# Substitutions in a minibinder against a PEP-CTERM protein

This site on a PEP-CTERM protein-sorting domain-containing protein from Pseudomonadota poses a packing problem: a helical binder must cover leucine, isoleucine and phenylalanine side chains spread across several strands while accommodating their polar neighbours. All structures and effects here are computed, by comparing predicted interfaces, and none is measured.

Target: MLQNIKLKLVAAAALLFSSTAFAGFGNFPGDGSVGNPYELGNIGPTPTTLSALLIGSTGSSFEEYANFTIPTFSSTTGSASTLFLSLGGFVVNDITGFAVEVWNNTHPNGTTLIASFTDDGLTHSLGDLLPGQYHLDISGTFGANLGQYSVSLQALPVPEPETYAMLLAGLGLVGFSARKRKFA

Starting 92-residue binder: DKNDFKQRKIFLRTVKTFLKNMEDQNGFDDEDLQEGFEKFMAKVEDILKELEENEDGDEEKREKIEEKIKDLVEDLIKFLRKVQEWRKRNRQ

Each candidate is made from the baseline, the best design so far, and compared with it. Substitutions are always in the binder.

## Glu66 to Gly and Leu80 to Arg

On helix 3, Glu66 touches target Leu87, and Leu80 rests against target Phe25 and Ile55. The predicted binding outlook for this pair is strongly negative, and the baseline stays. The candidate cannot be placed reliably. A charge among nonpolar groups or a helix-loosening glycine could be responsible.

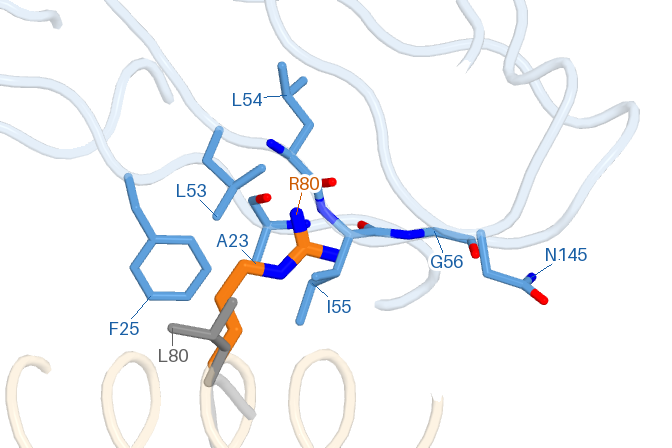
Leu80 to Arg, overlaid on the earlier pose, with the old side chain gray, the new orange, and target residues including Phe25 and Ile55 blue. These views use one predicted model apiece and draw its polar contacts as dashes; only those that persist from model to model count as bonds in the text.

## Phe18 to Ile

Phe18, on helix 1, contacts target Leu53. As a result of substituting Ile, predicted affinity increases, and this candidate becomes the baseline. Ile18 meets target Phe25, Gly26, Ser51, Ala52 and Leu53, while binder Ile10 reaches target Leu83. A smaller side chain may let the helix settle closer.

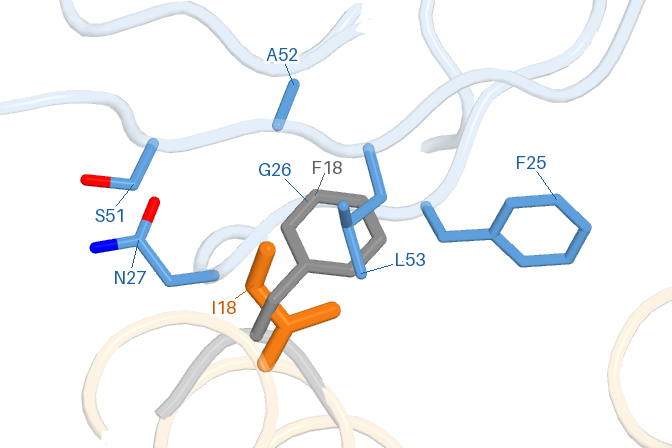
Phe18 to Ile near target Phe25, Ser51 and Leu53, with the old binder overlaid on the new pose.

## Glu66 to Ala and Lys70 to Glu

Both original residues touch target Leu87, and Glu66 hydrogen-bonds to the target's Gly88 backbone. There is reason to expect neither stronger nor weaker binding, so the baseline stands. Ala66 only grazes Leu87, while Glu70 maintains contact, suggesting that the lost hydrogen bond is dispensable.

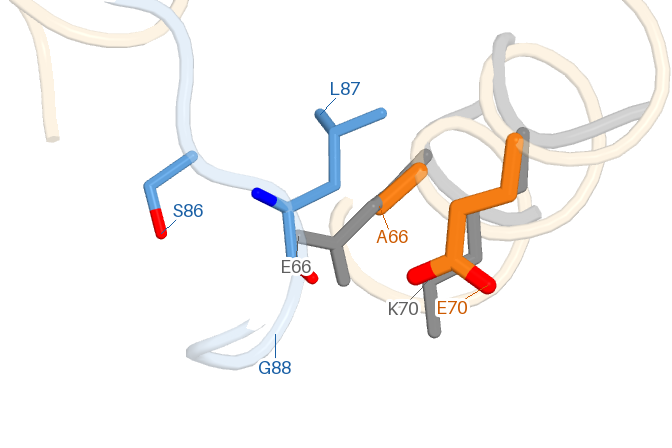
Glu66 to Ala and Lys70 to Glu beside target Ser86, Leu87 and Gly88.

## Thr14 to Gln and Leu80 to Asp

Thr14, on helix 1, hydrogen-bonds to target Gln148; Leu80 covers target Phe25 and Ile55. After both substitutions, the binder shows a large predicted loss in affinity, and neither is kept. Gln14 preserves the bond, and Asp80 faces the same nonpolar pair. Burying a carboxylate is the likelier cost, though it is not tested alone.

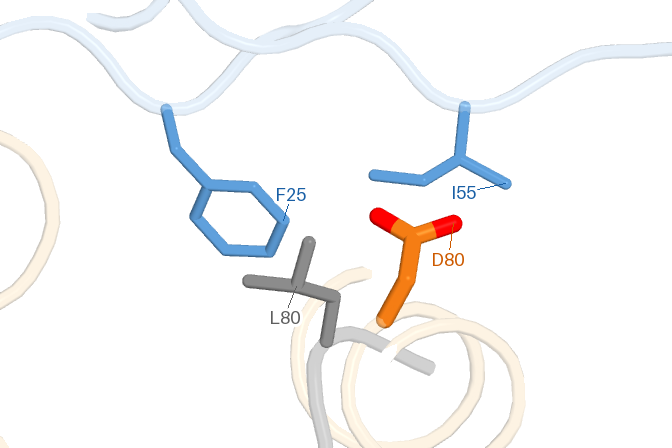
Leu80 to Asp with target Phe25 and Ile55.

## Leu80 to Ile

Here only Leu80, against target Phe25 and Ile55, changes. With Ile, the modelled complex seems more loosely bound, so leucine stays. Ile80 retains both partners, but binder Val83 loses Phe25 and binder Gln84 loses Ile55. Branching nearer the backbone probably disturbs the surrounding packing.

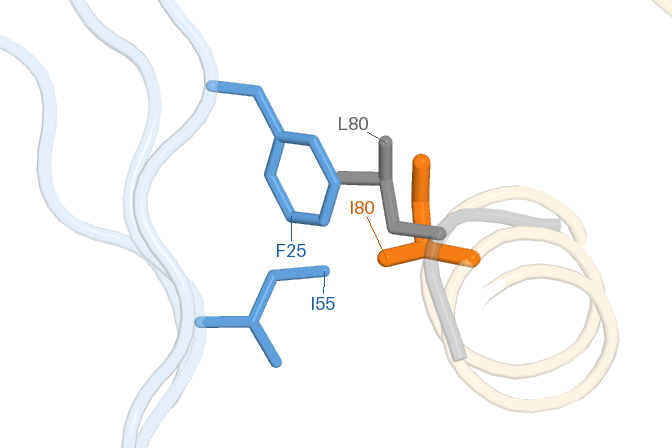
Leu80 to Ile with target Phe25 and Ile55.

## Arg91 to Lys

Arg91, in a loop, forms a salt bridge with target Asp31. If it were replaced by Lys, predicted binding would probably be untouched, and the baseline remains. Lys91 finds no lasting partner, so the bridge appears to contribute little.

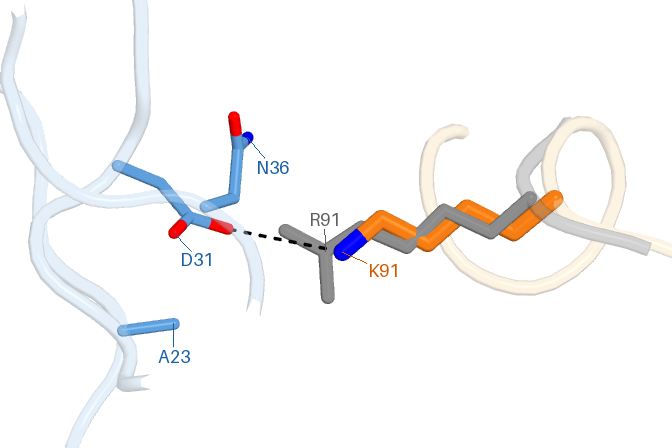
Arg91 to Lys with target Ala23, Asp31 and Asn36.

## Ile77 to Leu

Ile77, on helix 3, lies against target Leu146. The computed binding outlook for Leu is likely neutral, and it is not adopted. Leu77 additionally reaches target Ile55 and Asn145, but these contacts bring no evident benefit.

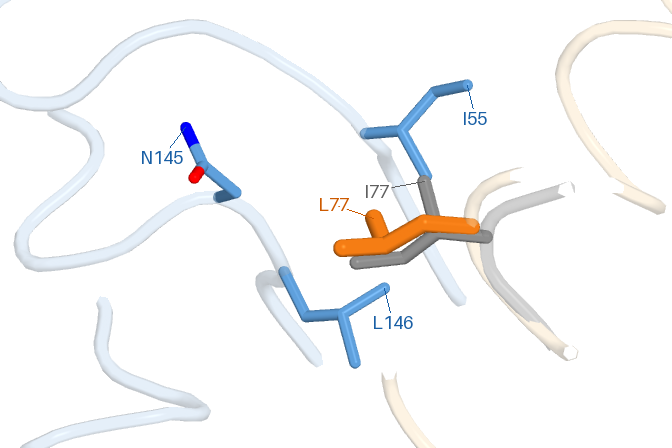
Ile77 to Leu among target Ile55, Asn145 and Leu146.

## Arg8 to Gln and Gln84 to Asn

Arg8, on helix 1, touches target Leu87; Gln84, on helix 3, touches target Phe25 and Ile55. There is reason to expect that the pair strengthens binding, and both substitutions enter the baseline. Gln8 keeps Leu87, while Asn84 meets target Ala23 and Phe25. Removing a charge beside leucine or shortening the amide may help; their contributions cannot be separated.

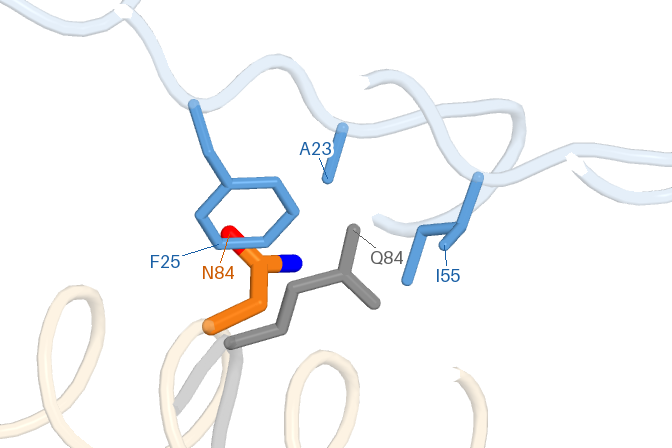
Gln84 to Asn beside target Ala23, Phe25 and Ile55.

## Lys70 to Met, Lys78 to Asp and Asn84 to Ile

Lys70 contacts target Leu87, Lys78 has no consistent partner, and Asn84 contacts target Ala23 and Phe25. After these substitutions, the binder is expected to match the baseline in affinity, and none is retained. Met70 adds target Met1 and Ile5, Asp78 forms a salt bridge with target Lys8, and Ile84 keeps the same neighbours. Losses elsewhere, including binder Phe11 against target Asn93, may offset the gains.

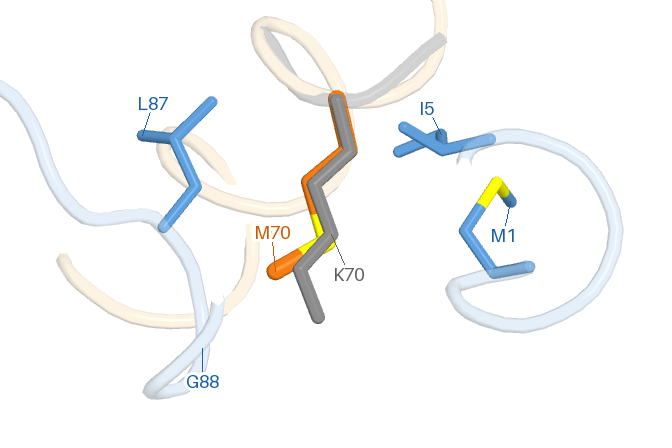
Lys70 to Met near target Met1, Ile5 and Leu87, with the old binder overlaid on the new pose.

## Glu66 to Met, Ile77 to Glu and Leu80 to Met

Glu66 hydrogen-bonds to target Gly88, Ile77 touches target Asn145 and Leu146, and Leu80 covers target Phe25 and Ile55. With all three replaced, the modelled complex seems just as tightly bound, leaving the baseline unchanged. Met66 lies against target Leu87 and Gly88, Glu77 hydrogen-bonds to Asn145, and Met80 adds target Leu53, Leu54 and Leu146. Flexible, nonpolar methionine appears tolerable at position 80.

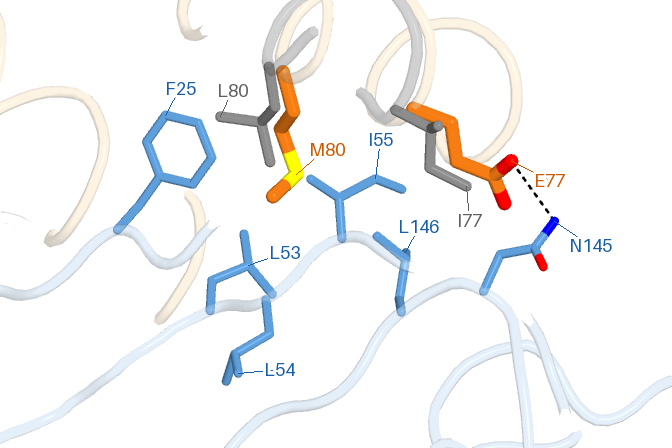
Leu80 to Met and Ile77 to Glu with target Phe25, Ile55, Asn145 and Leu146.

## Val73 to Ser, Arg81 to Glu and Arg87 to Gly

Along helix 3, Val73 touches target Val92 and Arg81 touches target Ile55. Arg87 contacts target Phe25 and Asp31 and hydrogen-bonds to the target's Gly24 backbone. If these substitutions were made, predicted binding would probably be unaffected, so the baseline holds. Ser73 and Glu81 only brush the target, and Gly87 disengages. New helix 1 contacts, including binder Phe11 with Val92, may compensate.

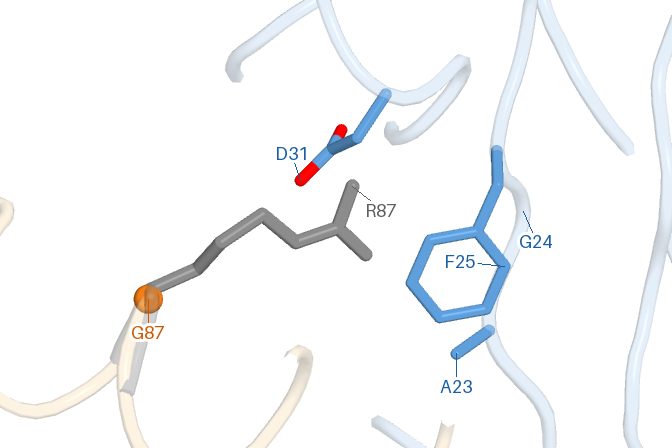
Arg87 to Gly with target Gly24, Phe25 and Asp31.

## Ile18 to His, Ile69 to Met and Lys70 to Met

Ile18 contacts target Phe25 and Ser51 through Leu53; Ile69 and Lys70 both touch target Leu87. The predicted binding outlook is likely positive, and all three substitutions join the baseline. His18 keeps Ser51 through Leu53 but releases Phe25. Both methionines contact Leu87, and Met70 adds target Val92. Better nonpolar coverage is plausible, but no single substitution can be credited.

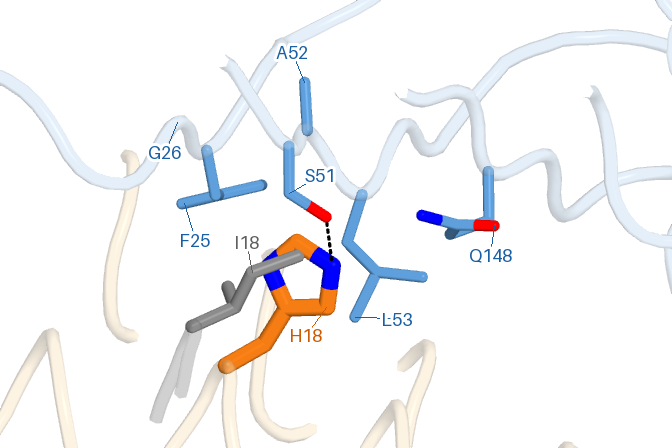
Ile18 to His beside target Phe25, Ser51, Ala52 and Leu53.

## Phe11 to His and Glu66 to Leu

Phe11 sits among target Leu83, Leu85, Asn93 and Leu146, while Glu66 now skims target Leu87 and Gly88. As a result of these substitutions, computed affinity decreases, and both are dropped. Leu66 engages its neighbours more fully, but His11 loses Asn93 and Leu146. The smaller, more polar ring probably suits this leucine cluster less well, though Leu66 could contribute.

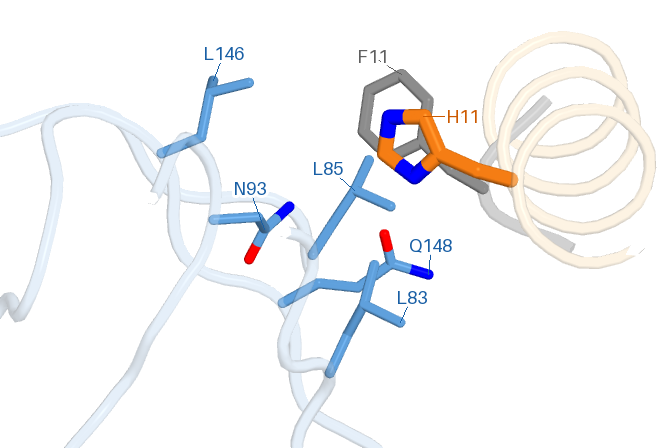
Phe11 to His among target Leu83, Leu85, Asn93 and Leu146.

## Gln7 to Arg and Thr14 to Ser

On helix 1, Gln7 grazes target Leu83, Phe84 and Leu85, and Thr14 lightly contacts target Leu83 and Gln148. There is reason to expect no change in binding strength, and the baseline stays. Arg7 remains peripheral, and Ser14 hydrogen-bonds to Gln148, perhaps merely replacing a bond to water.

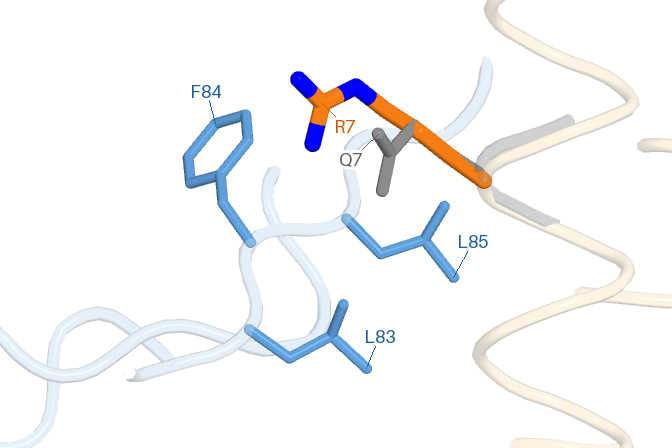
Gln7 to Arg with target Leu83, Phe84 and Leu85.

## Gln7 to Arg

Gln7, at the edge of target Leu83 through Leu85, now changes alone. After substitution with Arg, predicted affinity is level with the baseline, which is retained. Arg7 only brushes Leu85, suggesting that this position has little influence.

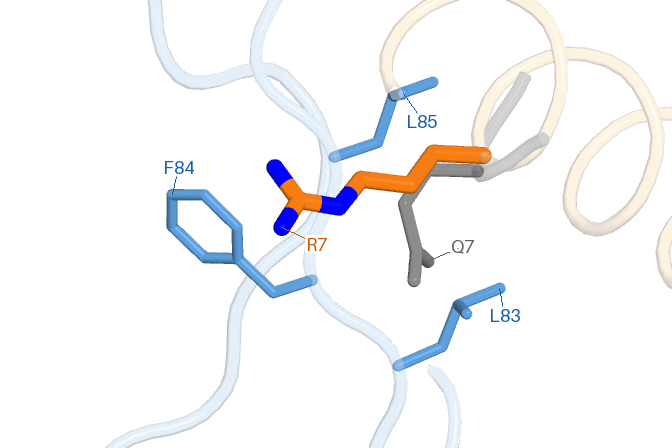
Gln7 to Arg alone, beside target Leu83, Phe84 and Leu85.

## The final design and what the target wants

The best design carries Arg8 to Gln, Phe18 to His (by way of Ile), Ile69 to Met, Lys70 to Met and Gln84 to Asn. Its interface is confidently modelled, and it is predicted to bind far better than the start.

Final binder: DKNDFKQQKIFLRTVKTHLKNMEDQNGFDDEDLQEGFEKFMAKVEDILKELEENEDGDEEKREKIEEKMMDLVEDLIKFLRKVNEWRKRNRQ

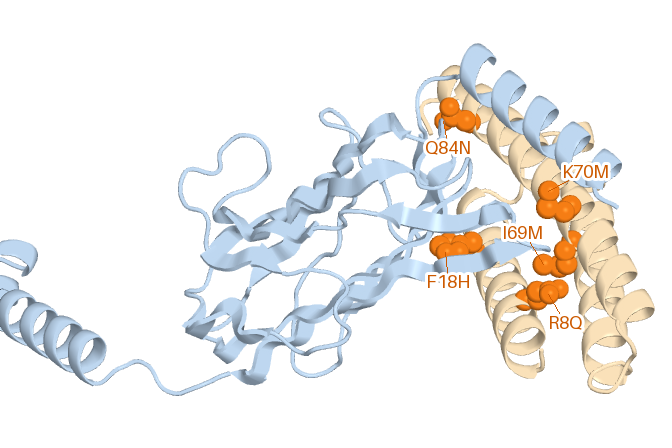
The final complex, with the target pale blue, the binder pale orange and side chains that differ from the start as orange spheres.

The predictions favor nonpolar coverage from helices 1 and 3. Binder position 80 suits leucine, or possibly methionine, over target Phe25 and Ile55, and position 11 appears to prefer phenylalanine among target Leu83, Leu85 and Leu146. Position 18 favors something smaller than phenylalanine beside target Ser51 through Leu53. Binder Met69 and Met70 around target Leu87, and the neutral amides Gln8 and Asn84, are supported only in combination.

The predictions argue against isoleucine at binder position 80 and, less directly, against charge there or histidine at position 11. Extra salt bridges and hydrogen bonds at the margins bring no clear predicted gain.